# Substitutions in a nanobody against YbeY

This site on the rRNA maturation RNase YbeY poses a mixed chemical problem. Aromatic and aliphatic side chains lie among charged ones, so a binder must cover nonpolar surface while offering partners to the polar groups it shields from water. The binder here is a 118-residue nanobody. All structures and outcomes are computed rather than measured, with binding predicted from a model's score for the interface.

Target sequence: MVKIVIRAEARFPVNRDRVRGAVGKVVDEYGVKEAVVNVIVVGKRQMAKLNRQWLGREGATDVLSFPLEDVESRESSQAGFVYPPDLPLMLGDVVVCWPEAIKQAAERNVLVDDEVAMLVEHGLRHLLGEHHD

Starting nanobody: EVQLQASGGGLVQPGGSLRLSCAASGIIVSNAIMSWYRQAPGKQREVVATILIGRATLYQDSVEGRFTISRDMAKNTVYLQMNSLKPEDTAVYFCNADGYEGDHEEYWGQGTQVTVSS

In the starting model, CDR1 meets target Arg7, and CDR2 covers the strand residues Ile40, Phe66 and Asp93 of YbeY. The framework rests against the target's helical Gln53 and Trp54, while CDR3 carboxylates pair with target Arg45 and Lys49. Each candidate makes substitutions in the running best, initially this nanobody.

## Gly54→Lys + Ala56→Lys

In CDR2, the Gly54 backbone hydrogen-bonds to target Asn38 and Asp93, and Ala56 rests against target Phe66 and Asp93. The candidate scores far below the start. It cannot be placed reliably, so contacts offer no explanation, though long lysines may crowd this close approach.

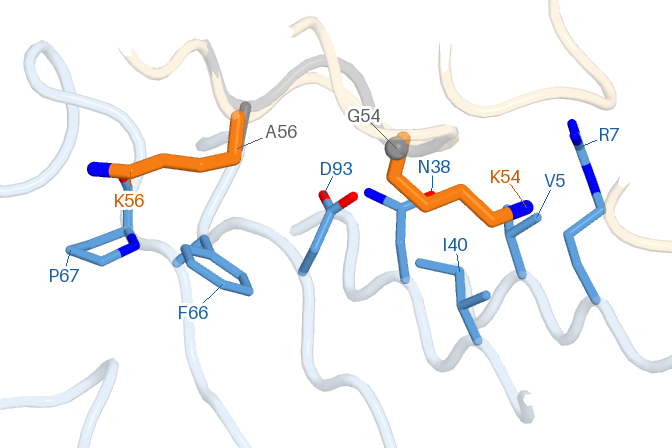
Gly54→Lys + Ala56→Lys on the earlier pose near target Asn38, Phe66 and Asp93, with old side chains gray, new ones orange and target residues blue. In every panel, a dashed line is a polar contact in that particular model; the text follows the consensus of the predictions, so the two can differ.

## Asn31→Tyr + Tyr100→Lys

Asn31 in CDR1 hydrogen-bonds to target Arg7, and Tyr100 in CDR3 grazes target Glu9. The pair is predicted to be highly damaging. The nanobody sits differently, with Tyr31 against target Met90 and Lys100 lacking a stable partner. Losing the Arg7 bond or adding positive charge near a basic surface could be responsible.

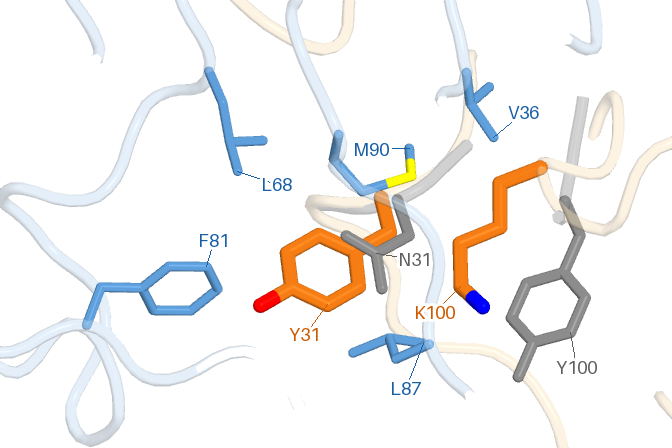
Asn31→Tyr + Tyr100→Lys, with the old binder overlaid on the new pose near target Leu68, Phe81 and Met90.

## Asp98→Gln + His104→Asn

In CDR3, Asp98 forms salt bridges with target Arg45 and Lys49, while His104 lies against target Glu9 and hydrogen-bonds to it. This candidate is predicted to bind much worse. In an altered pose, Gln98 meets target Val5 and Asn104 has no lasting contact. Removing the carboxylate plausibly releases an electrostatic anchor.

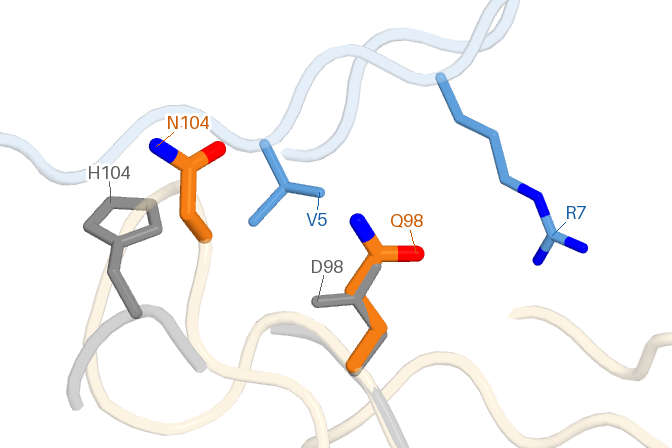
Asp98→Gln + His104→Asn, with the old binder overlaid on the new pose near target Val5 and Arg7.

## Leu52→Val + His104→Phe

Leu52 in CDR2 presses against target Phe66 and Asp93, and His104 engages target Glu9. The candidate underperforms heavily in silico. No dependable arrangement emerges, leaving the cause uncertain. Valine has less reach than leucine, and phenylalanine lacks histidine's hydrogen-bonding nitrogens.

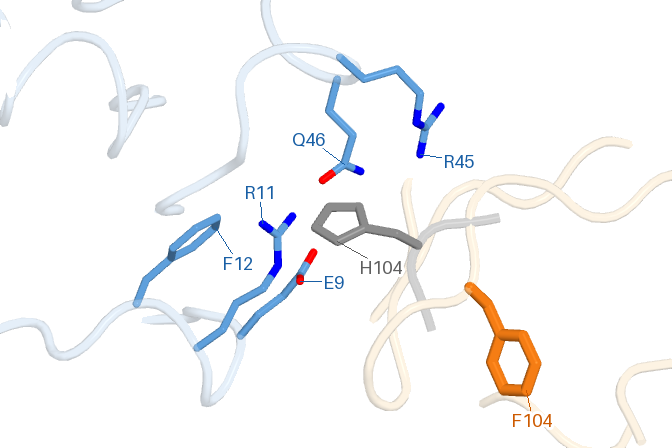
His104→Phe on the earlier pose near target Glu9, Arg11 and Arg45.

## Gly54→Met + Arg55→Lys

Gly54 bonds through its backbone to target Asn38 and Asp93, while its neighbour Arg55 only brushes target Leu68, Met90 and Asp93. The result is far inferior by the score, and the start remains the running best. Again the model finds no reliable placement. Both candidates that enlarge Gly54 behave this way, suggesting a need for glycine's small size or backbone freedom.

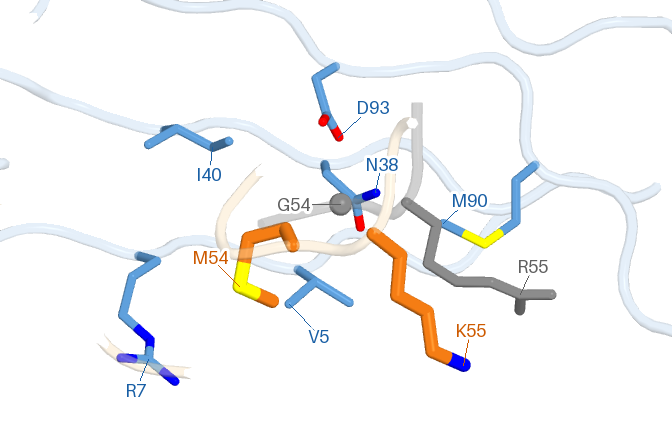
Gly54→Met + Arg55→Lys near target Asn38, Met90 and Asp93.

## Asn31→Met + Ile53→Tyr

Asn31 hydrogen-bonds to target Arg7, and Ile53 in CDR2 lies against target Arg7 and Ile40. This pair scores below the start. Tyr53 keeps those partners, but Met31 only skims the arginine. Binder Ile33 gains contact with target Gln46, while binder Asn96 loses its bond to target Lys49. The missing hydrogen bonds may outweigh the added packing.

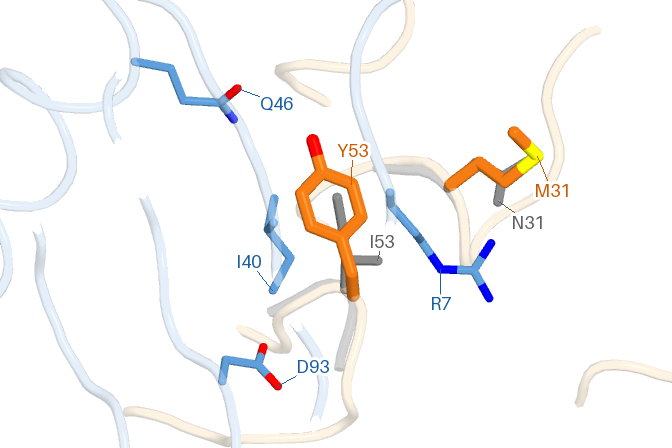
Asn31→Met + Ile53→Tyr near target Arg7 and Ile40.

## Ile28→Thr + Ile53→Pro

Ile28 in CDR1 has no persistent target contact, whereas Ile53 covers target Arg7 and Ile40. The candidate outperforms the start in silico and becomes the running best.

Thr28 remains unengaged, and Pro53 keeps the isoleucine's partners. The binder's Ala56 backbone now bonds to target Asp93, while Gly54 releases target Asn38. Proline's ring restricts the backbone and may hold CDR2 in a suitable shape, although a contribution from Thr28 cannot be excluded.

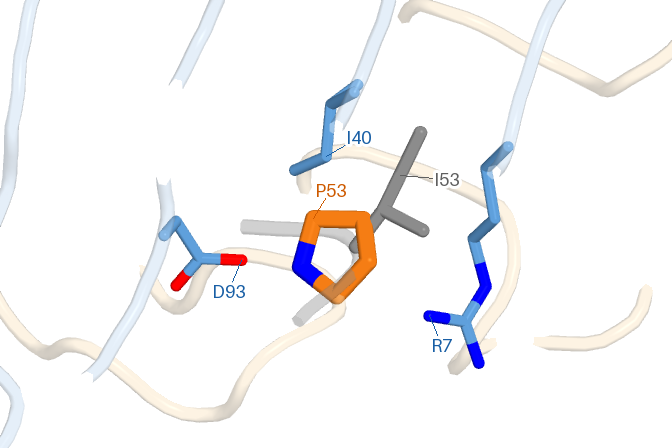
Ile53→Pro near target Arg7, Ile40 and Asp93.

## Tyr100→Leu + Gly102→Asn

Both CDR3 residues make only glancing contact, Tyr100 with target Glu9 and Gly102 with target Glu9 and Ala10. The pair is predicted to be advantageous and is carried forward alongside Thr28 and Pro53.

Leu100 settles against target Ile40, while Asn102 has no consistent partner. Binder Asp98 adds packing and a hydrogen bond with target Gln46, and binder Glu101 reaches target Arg7. The gain may reflect the aliphatic pairing and a better seated loop, but neither substitution is tested alone.

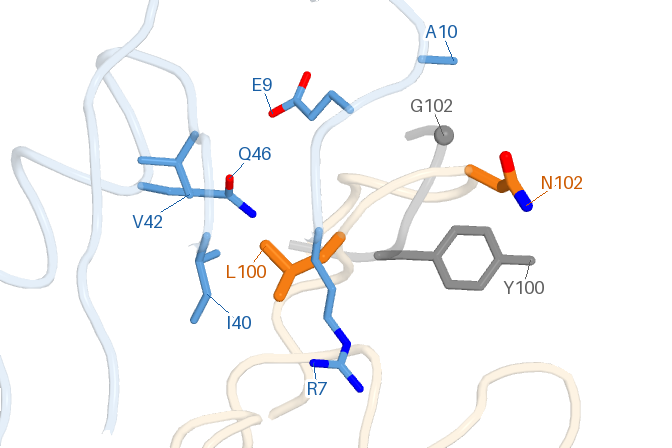
Tyr100→Leu + Gly102→Asn near target Arg7, Glu9, Ile40 and Gln46.

## Pro53→Glu + Tyr59→Phe

In CDR2, Pro53 sits against target Arg7 and Ile40, and Tyr59 grazes target Trp54. The candidate scores far below the running best. Both replacements keep these contacts, yet binder Ser30 and Glu101 lose their interactions with target Arg7, and Leu100 leaves target Ile40. A carboxylate beside that nonpolar residue, or the loss of proline's constraint, may unsettle neighbouring loops.

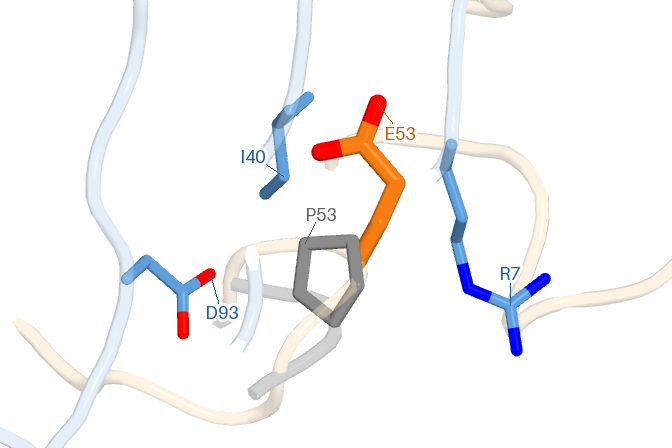
Pro53→Glu near target Arg7, Ile40 and Asp93.

## Asn31→His + Pro53→Val

Asn31 bonds to target Arg7, which Pro53 contacts along with target Ile40. Predicted binding is much worse. His31 retains the bond and Val53 the packing, and binder Asp103 gains contacts with target Gly43 and Arg45. However, binder Ser30 loses its backbone bond to target Arg7, and Glu101 leaves target Arg7 and Ala8. Preserving local contacts apparently does not ensure that the surrounding fit survives.

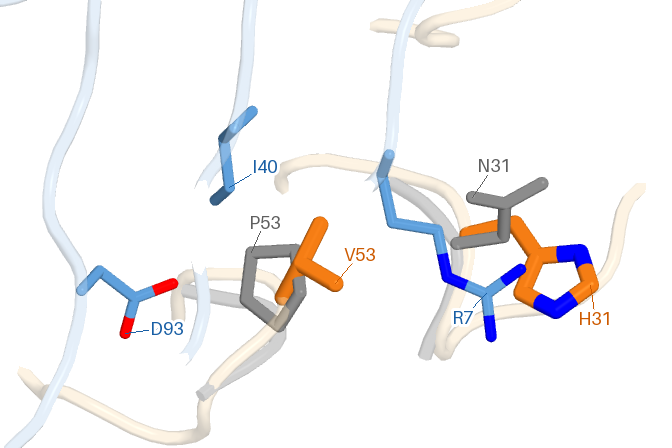
Asn31→His + Pro53→Val near target Arg7 and Ile40.

## Thr57→Asn + Asp98→Thr

Thr57 in CDR2 brushes target Glu69, while Asp98 pairs with target Arg45 and Lys49 and bonds to target Gln46. The substitutions are predicted to be severely damaging. Asn57 gains a hydrogen bond to the glutamate, and Thr98 contacts the glutamine and bonds to the lysine. The salt bridges vanish, however, as does packing by binder Glu101 and His104. Both neutral replacements of Asp98 accompany large losses, suggesting that its charge matters.

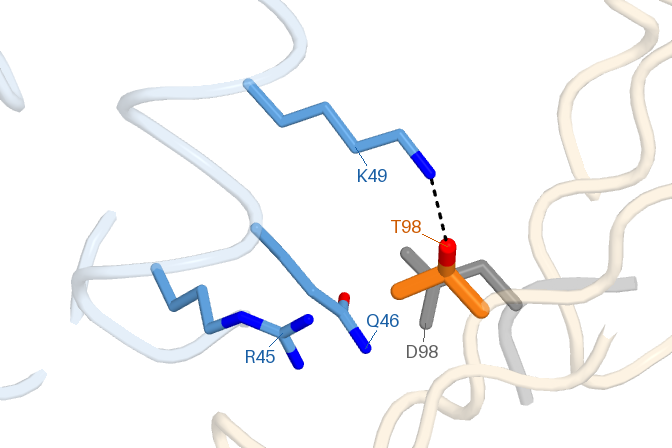
Asp98→Thr near target Arg45, Gln46 and Lys49.

## Thr57→Ser + Glu101→Pro

Thr57 lightly contacts target Glu69, and Glu101 in CDR3 rests on target Arg7 and Ala8. This candidate underperforms the running best in silico. Ser57 behaves like threonine, but Pro101 gives up the glutamate's contacts and merely skims target Glu9. That loss seems the likelier cause.

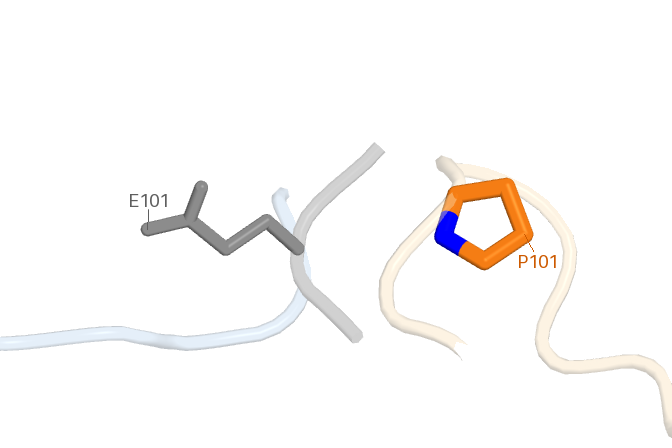
Glu101→Pro, with the old binder overlaid on the new pose and no target residue close enough to draw.

## Pro53→Gln + Leu58→Val

Pro53 contacts target Arg7 and Ile40, while Leu58 in CDR2 lies against target Trp54 and Phe66. By the score, the candidate is greatly inferior. Both new residues keep their partners, and binder Gly54 regains its bond to target Asn38. Binder Ala56 trades its bond to target Asp93 for packing, while Leu100 and Glu101 leave target Ile40 and Arg7, respectively. Every replacement of Pro53 accompanies lost CDR3 contacts, consistent with a shaping role, though each includes another substitution.

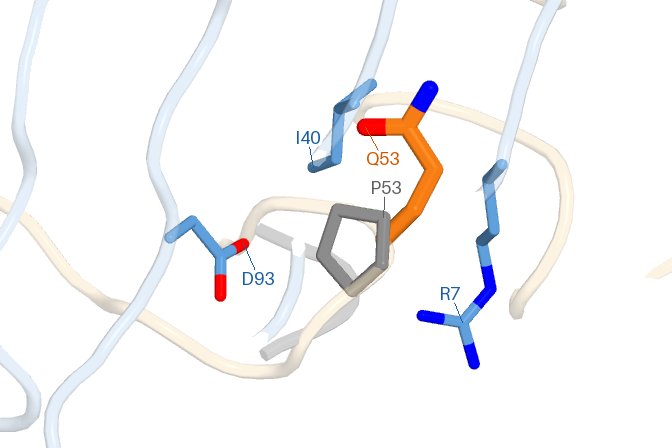
Pro53→Gln near target Arg7, Ile40 and Asp93.

## Tyr59→Gly + Leu100→Pro

Tyr59 has marginal contact with target Trp54, and Leu100 covers target Ile40. The pair is predicted to bind far worse. Gly59 stays marginal, and Pro100 only grazes target Glu9. Binder Glu101 and His104 lose packing, despite new CDR3 backbone bonds to target Arg45 and Gln46. Proline may distort the loop, while glycine could loosen the nanobody's own structure.

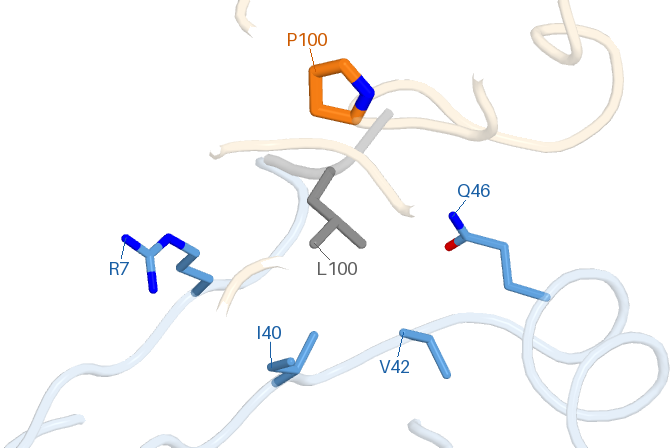
Leu100→Pro near target Arg7, Ile40, Val42 and Gln46.

## Gly99→Ala + His104→Tyr

In CDR3, Gly99 and His104 make backbone bonds to target Gln46 and Arg45, respectively, and His104 also lies against target Glu9. The pair is predicted to be tolerated, scoring about level, so the running best stays. Ala99 keeps its bond, while Tyr104 only brushes the arginine. Binder Glu101 loses its packing, but Asn31 bonds to target Glu9 and Leu100 engages target Arg7 and Arg11. These gains and losses may cancel.

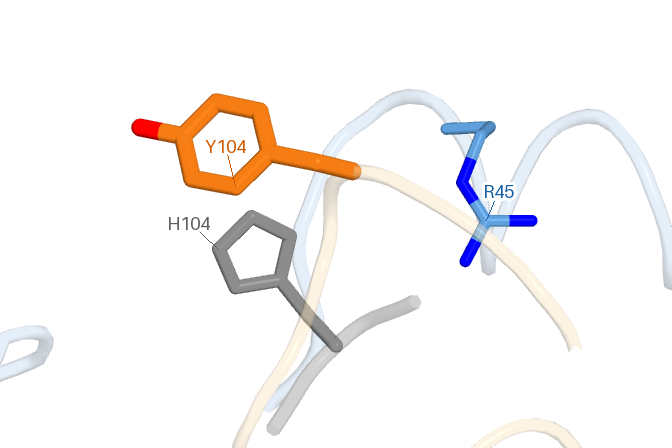
His104→Tyr, with the old binder overlaid on the new pose near target Arg45.

## The resulting design and what the predictions favor

The overall best carries Ile28→Thr + Ile53→Pro + Tyr100→Leu + Gly102→Asn. It scores far above the start, and its interface is modelled with confidence.

Final nanobody: EVQLQASGGGLVQPGGSLRLSCAASGITVSNAIMSWYRQAPGKQREVVATILPGRATLYQDSVEGRFTISRDMAKNTVYLQMNSLKPEDTAVYFCNADGLENDHEEYWGQGTQVTVSS

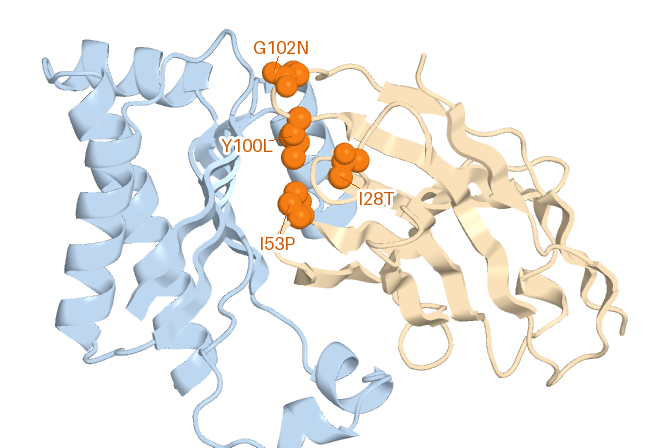
The final complex, with the target pale blue, the binder pale orange and side chains that differ from the start as orange spheres.

The predictions favor a compact CDR2 against the target's strands: proline at 53 over target Arg7 and Ile40, and small residues at 54 and 56 whose backbones can reach target Asp93. Binder Leu52 and Leu58 supply nonpolar cover for target Phe66, and Ser30 and Asn31 hydrogen-bond to target Arg7. Binder Tyr37, Val47 and Thr50 meet the helix bearing target Gln53 and Trp54, but their preferences are untested.

In CDR3, the predictions favor a carboxylate at 98 facing target Arg45 and Lys49, leucine at 100 against target Ile40, and glutamate at 101 beside target Arg7. Positions 99 and 104 appear to allow some variation. Because substitutions come in pairs, these preferences remain inferences. They argue against bulk at 54, a neutral residue at 98, proline at 100 or 101, and giving up proline at 53.